User: The target is the putative subunit 10-B of NADH dehydrogenase [ubiquinone] 1 beta subcomplex from Chloropicon, possibly just one domain, and the binder is a 94-residue minibinder.

Target: MTQGYFPSPPSAEEAKTNPVALLELREHLSREKLVKIEEQKLVREELKLCYRREGVNHISKCKDLALEYIKLMKENKAAVNLN

Starting design: NYSKKEAKKLLLDFQNKIQEKVDEKAKEDPEEYKNDKAALKIFKAIIKGNLSSSEAAKARVERLAIDYSGLFVEYMEDDDDFVLFLEALKALVQ

Co-folded model of the target and the binder:
Amino acid sequence: MTQGYFPSPPSAEEAKTNPVALLELREHLSREKLVKIEEQKLVREELKLCYRREGVNHISKCKDLALEYIKLMKENKAAVNLN
Amino acid sequence: NYSKKEAKKLLLDFQNKIQEKVDEKAKEDPEEYKNDKAALKIFKAIIKGNLSSSEAAKARVERLAIDYSGLFVEYMEDDDDFVLFLEALKALVQ
């Protein structure tokens, strides 16, 4: 539960009654998302390089990168749940 | 979102798109891209095949997402296309 501005995000209840808290919550969530989106781009590029580098071994050698990419996709944009 | 039939079509459309790019690259360097061609052939056969809606099929679809993600991101540039790819795989076993 958020209790104040910036060190932790305001709660939805706090943002409901305080317009400054609402704006601060929105800005916090936007910054967090931008950082995660950049992380996703970097992991995607690493996966591309691993795939090309490892050739026939990519299934085993690039598995951790593939899992990390899928994890970030689930967190950032994709609502896809394979299970 | 997707019926099983729609999901197959979407996945085969992705496979066709990637196949065209691999074929173009292979004109310049057939040896470098022959493994990509082999992987696409296997992927196409799996998508065209009969996938059950069992728990084993769900595990297989998850493995497909992991195993073919590298091939996909190598040739498809948009993260939104990857989301559609994952969603279509999920729909195959619903």
């Amino acid at each position: 539960m958020t209790q104040g501005y910036f060190p932790s995000p305001p709660s939805a209840e706090e943002a409901k009654t305080n317009p400054v808290a609402l704006l601060e919550l929105r800005e916090h969530l936007s910054r967090e998302k931008l950082v995660k989106i950049e992380e996703q781009k970097l992991v995607r590029e690493e996966l591309k390089l691993c795939y090309r580098r490892e050739g026939v071994n990519h299934i085993s050698k690039c598995k951790d990168l593939a899992l990390e990419y899928i994890k970030l996709m689930k967190e950032n944009k994709a609502a896809v749940n394979l299970n | 979102n997707y019926s099983k039939k729609e999901a197959k079509k979407l996945l085969l459309d992705f496979q066709n798109k990637i196949q065209e790019k691999v074929d173009e690259k292979a004109k310049e360097d057939p040896e470098e891209y022959k493994n990509d061609k082999a992987a696409l052939k296997i992927f196409k056969a799996i998508i065209k095949g009969n996938l059950s809606s069992s728990e084993a099929a769900k595990a297989r679809v998850e493995r497909l997402a992991i195993d073919y993600s590298g091939l996909f991101v190598e040739y498809m540039e948009d993260d939104d296309d990857f989301v559609l790819f994952l969603e279509a795989l999920k729909a195959l076993v619903q």

How does the design sit?

Expert: All structures and binding changes here are computed predictions, not observations. Binder helices 2 and 3 surround target Arg52 with Glu32, Tyr33, Asp36, Glu74 and Tyr75, while binder Asp36, Leu71 and Glu74 lie against target Tyr51. Binder Val73 nestles among target Arg44, Leu47, Lys48 and Tyr69. On binder helix 4, Asp79 forms a salt bridge with target Arg44, and Phe82 covers target Tyr69, Ile70 and Met73.

User: The first step mutates the binder with p.Asp36Phe, p.Asp80Ser and p.Leu86Tyr. What happens?

Expert: Predicted affinity decreases. Binder Phe36 loses the aspartate's hydrogen bond to target Tyr51 and salt bridge to Arg52, and binder Glu32 and Tyr33 also leave that arginine. Binder Ser80 makes no steady contact, while Tyr86 gains target Met73 and Lys74. The losses around Arg52 probably outweigh that gain.

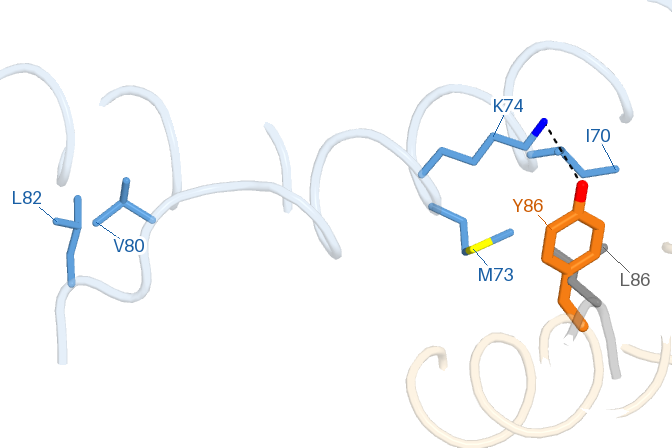
Binder p.Leu86Tyr near target Met73 and Lys74, with the old side chain gray, the new one orange and target residues blue. Dashes in these pictures mark polar contacts in a single prediction; some don't hold up in repeat predictions, and the text doesn't count them.

User: What about p.Val83Leu, on helix 4?

Expert: Predicted binding is essentially unchanged, so the starting design remains the incumbent, the best so far. The longer side chain trades target Met73 for Lys77, apparently an even exchange.

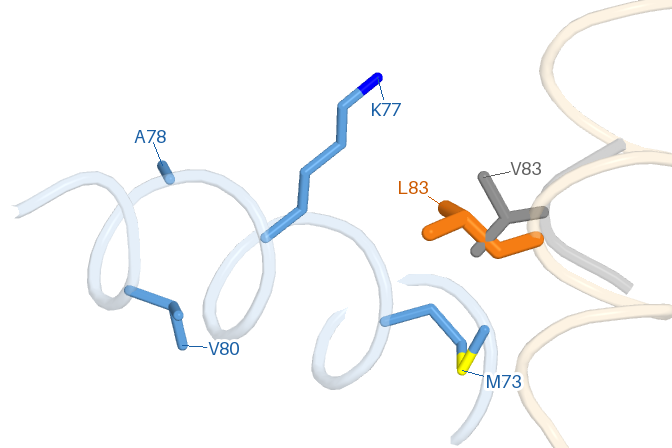
Binder p.Val83Leu beside target Met73 and Lys77.

User: And p.Glu74Gly, p.Phe82Ala and p.Glu87Asp?

Expert: They reduce predicted binding. Binder Gly74 has no side chain to reach target Tyr51 or Arg52, and binder Ala82 keeps target Tyr69 and Met73 but loses Ile70. A new salt bridge from binder Asp87 to target Lys77 seemingly cannot offset both truncations.

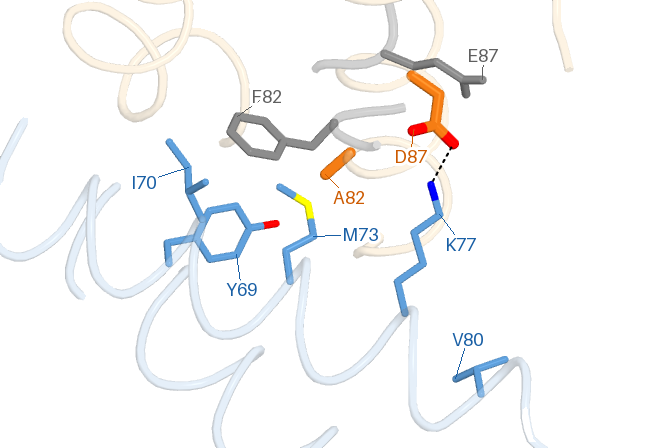
Binder p.Phe82Ala and p.Glu87Asp near target Tyr69, Ile70, Met73 and Lys77.

User: How does p.Ile66Tyr fare?

Expert: Predicted affinity decreases. Binder Ile66, on helix 3, rests against target Leu67, but with tyrosine the complex cannot be modelled reliably. The ring may be too bulky for this spot.

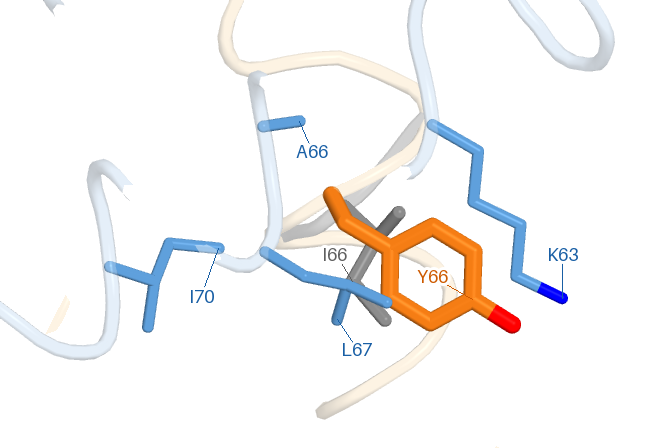
Binder p.Ile66Tyr near target Lys63 and Leu67.

User: What does p.Glu74Asp do?

Expert: Predicted binding is reduced. Binder Asp74 keeps the salt bridge to target Arg52 but no longer lies against Tyr51. Glutamate's extra methylene seems to matter as well as its charge.

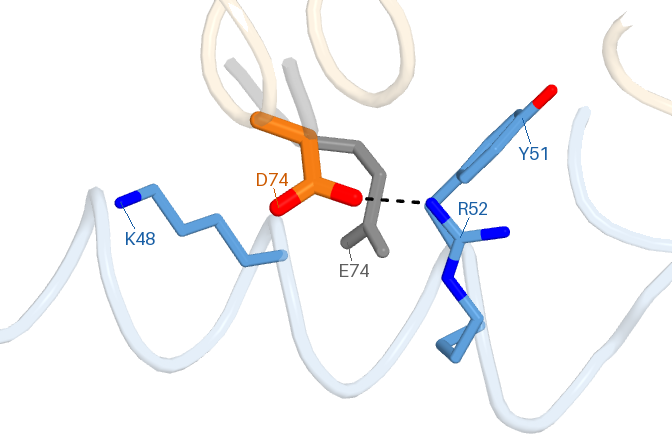
Binder p.Glu74Asp beside target Tyr51 and Arg52.

User: Next are p.Glu32Pro, p.Phe82Ala and p.Glu87Leu.

Expert: Predicted affinity falls, and the binder's placement becomes uncertain. The mutations remove a charged partner of target Arg52 and the ring covering target Tyr69, Ile70 and Met73, while binder Glu87 has no steady contact to lose. Either removal could be responsible, as could proline within helix 2.

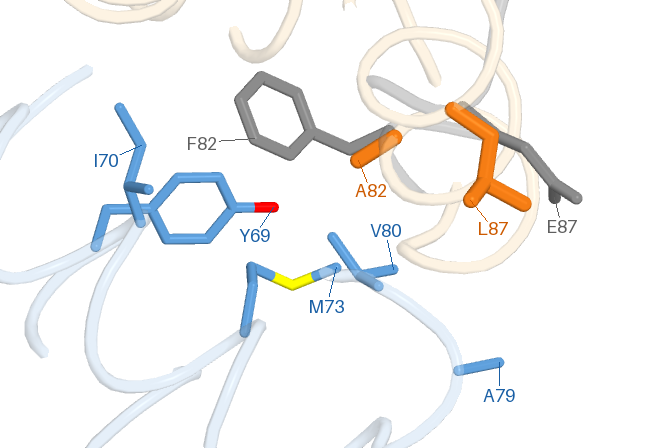
Binder p.Phe82Ala and p.Glu87Leu near target Tyr69, Ile70 and Met73.

User: What of p.Glu62Met, p.Ile66Trp and p.Lys90His?

Expert: Predicted affinity decreases sharply, with no dependable arrangement of the chains. Of the replaced residues, only binder Ile66 holds the target steadily, at Leu67. Crowding by tryptophan would fit the tyrosine result, though this step does not isolate it.

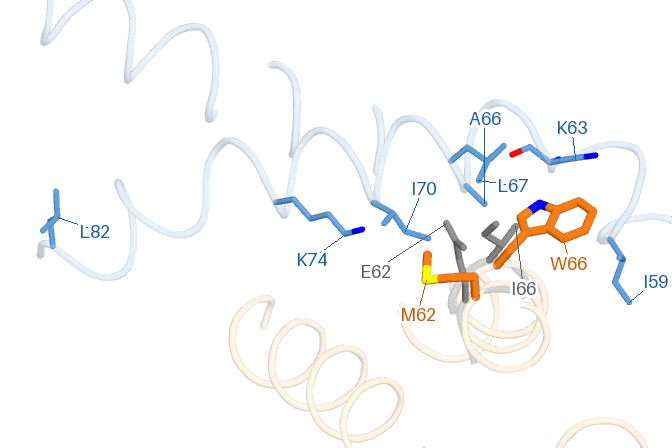
Binder p.Ile66Trp and p.Glu62Met near target Leu67, Ile70 and Lys74.

User: And p.Asp79Pro?

Expert: Predicted affinity increases, making this the new incumbent. Binder Asp79 gives up hydrogen bonds to target Gln40 and Tyr69 and its salt bridge to Arg44. Proline only grazes target Gln40, Tyr69 and Met73, while binder Leu86 settles onto target Ile70. These contacts hardly explain the gain, but proline often suits a helix's first turn and may steady helix 4.

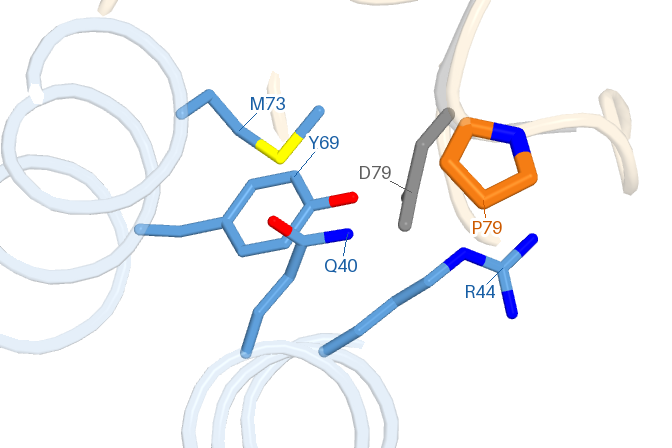
Binder p.Asp79Pro near target Gln40, Arg44, Tyr69 and Met73.

User: With Pro79 carried forward, what do p.Glu32Asp, p.Asn35Val and p.Leu86Glu do?

Expert: Predicted binding is greatly reduced. The shorter binder Asp32 loses target Arg52, as does binder Tyr33. Binder Glu86 swaps nonpolar contact with target Ile70 for a salt bridge to Lys74, and binder Val35 meets target Gly55 and Val56. The new contacts appear to be poor substitutes for the old.

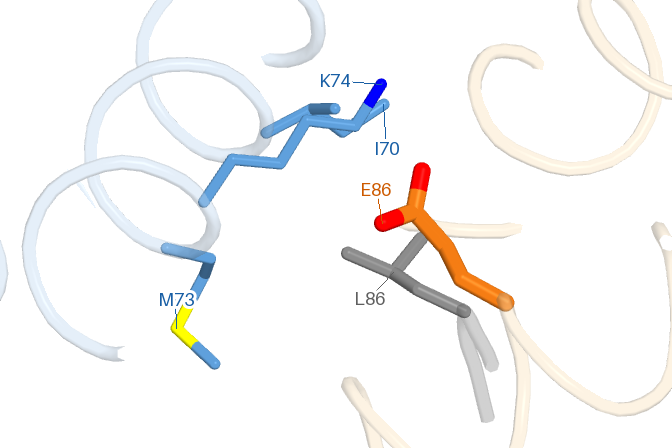
Binder p.Leu86Glu near target Ile70 and Lys74.

User: How about p.Gln15Tyr, p.Ile66Thr and p.Leu71Phe?

Expert: Predicted binding stays about the same, so the incumbent stands. Binder Thr66 still meets target Leu67, binder Phe71 still meets target Tyr51, and binder Tyr15 makes no steady contact. Gains by binder Asn35 and Asp36 around target Tyr51 may balance bonds lost from binder Glu32 and Tyr75 to target Arg52.

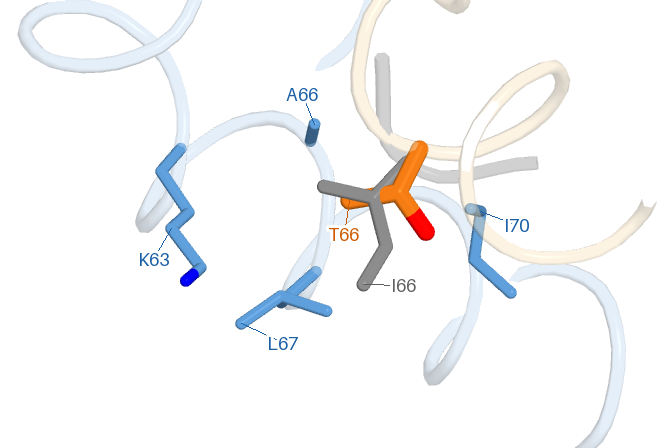
Binder p.Ile66Thr near target Lys63 and Leu67.

User: And p.Glu77Leu, p.Phe82Met and p.Glu87Gly?

Expert: Predicted affinity drops steeply, and the fit can no longer be trusted. In the incumbent, binder Glu77 brushes target Arg44, binder Phe82 covers the patch around target Ile70, and binder Glu87 now pairs with target Lys77. Losing the ring or the salt bridge could hurt, and glycine may loosen helix 4.

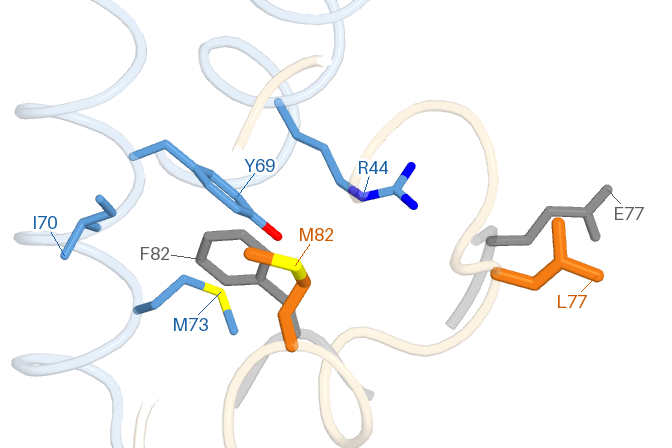
Binder p.Phe82Met and p.Glu77Leu near target Arg44, Tyr69, Ile70 and Met73.

User: What follows from p.Glu32Asp, p.Ser69His and p.Glu74Leu?

Expert: A large decrease in predicted affinity, with no reliable model of the complex. One acidic partner of target Arg52 is shortened and another neutralized, plausibly undermining that site. Histidine also adds bulk where binder Ser69 skims target Leu47, Ala66 and Ile70.

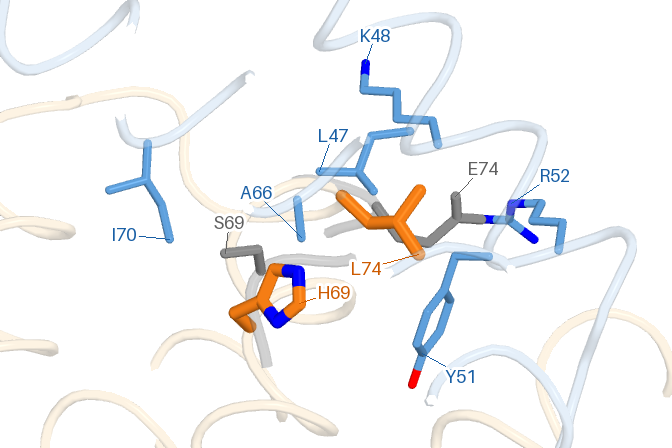
Binder p.Glu74Leu and p.Ser69His near target Tyr51, Arg52 and Ala66.

User: What about p.Tyr75Arg alone?

Expert: Predicted binding is strongly reduced. Binder Tyr75 hydrogen-bonds to target Arg52, so the mutation removes that partner and may set two positive charges together. That remains an inference, since the mutant's position is unresolved.

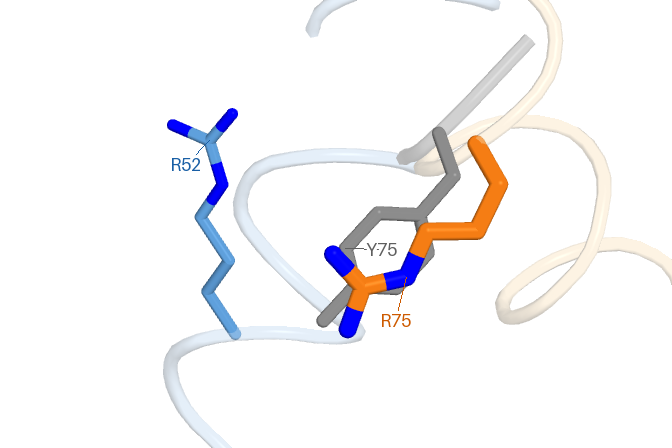
Binder p.Tyr75Arg beside target Arg52.

User: How does p.Glu74Asp behave with Pro79 present?

Expert: Predicted affinity decreases here too. Binder Asp74 again keeps target Arg52 and loses Tyr51, and this time binder Glu32 also lets go of the arginine. Side-chain reach again seems important.

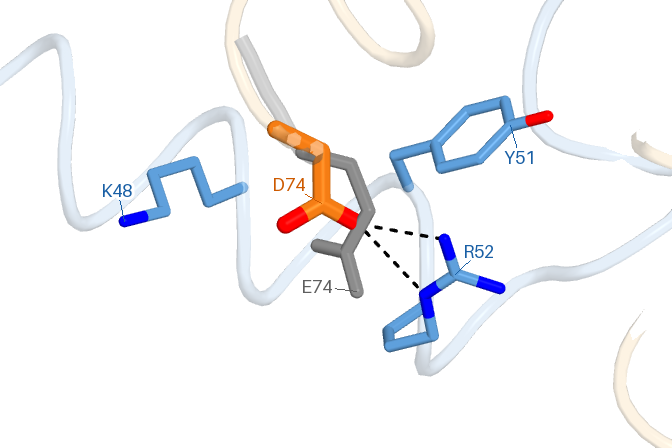
Binder p.Glu74Asp near target Lys48, Tyr51 and Arg52.

User: And p.Asn35Ala, p.Asp80Lys and p.Val83Leu?

Expert: Predicted binding is improved, and all three enter the incumbent. Binder Ala35 rests on target Val56, which asparagine only brushes. Binder Lys80, unlike the aspartate, reaches target Val80, Asn81 and Asn83, hydrogen-bonding to the Asn83 backbone. Binder Leu83 spans target Met73, Lys77 and Val80, and binder Pro79 also meets that valine. Broader coverage of the target's C-terminal end may explain the gain, but no single mutation can be credited, and Leu83 alone is neutral in the starting design.

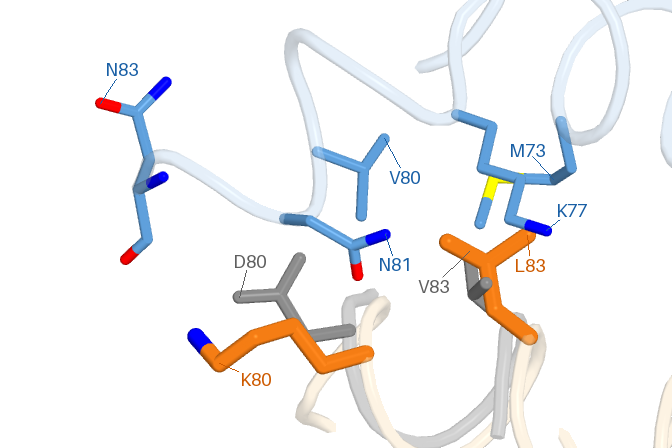
Binder p.Val83Leu and p.Asp80Lys near target Met73, Lys77, Val80 and Asn83.

User: On that design, what does p.Glu74Pro do?

Expert: Predicted affinity decreases markedly, leaving the binding mode in doubt. Proline cannot reproduce glutamate's contacts with target Tyr51 and Arg52, and it may distort binder helix 3.

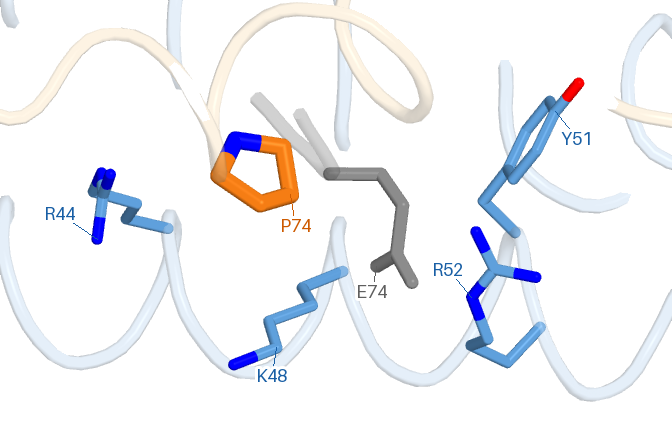
Binder p.Glu74Pro near target Tyr51 and Arg52.

User: What about p.Ala65Arg, p.Gly70Val and p.Glu87Gln?

Expert: These reduce predicted binding. Binder Arg65 touches target Ile70 but brings positive charge near Lys74, and neutral binder Gln87 loses the salt bridge to target Lys77. Binder Val70 gains target His58, Ile59 and Cys62, yet binder helix 2 loses contacts with target Arg52 and Val56. The added bulk may shift the binder, and the charge changes probably cost something too.

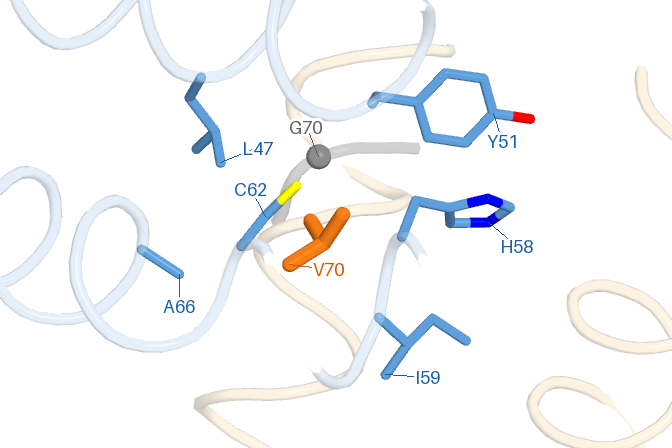
Binder p.Gly70Val near target His58, Ile59 and Cys62.

User: Which design is best overall?

Expert: The one carrying p.Asn35Ala, p.Asp79Pro, p.Asp80Lys and p.Val83Leu. Its interface is modelled with confidence, and its predicted binding is greatly improved over the start.

Final design: NYSKKEAKKLLLDFQNKIQEKVDEKAKEDPEEYKADKAALKIFKAIIKGNLSSSEAAKARVERLAIDYSGLFVEYMEDPKDFLLFLEALKALVQ

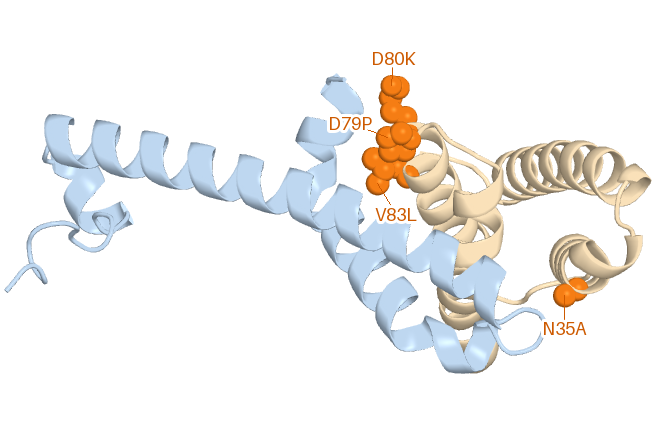
The final complex, with the target pale blue, the binder pale orange and side chains that differ from the start as orange spheres.

User: What does this target want from a binder?

Expert: The predictions favor acidic and hydrogen-bonding side chains around target Arg52 and Tyr51, supplied by binder Glu32, Asp36, Glu74 and Tyr75. The evidence is clearest for Glu74, long enough to meet both residues, and for Tyr75.

They also favor nonpolar cover along the target's C-terminal helix, from binder Val73, Phe82, Leu83 and Leu86, with a compact side chain at binder position 66 against target Leu67. Binder Pro79 helps on its own, while Ala35, Lys80 and Leu83 are supported as a group. Binder Glu87 offers a matching charge to target Lys77.

The predictions argue against large aromatics at binder position 66, shortening Glu74 or making it proline, and arginine at position 75. Replacing binder Phe82 also looks unfavorable, though it is only ever changed alongside other residues.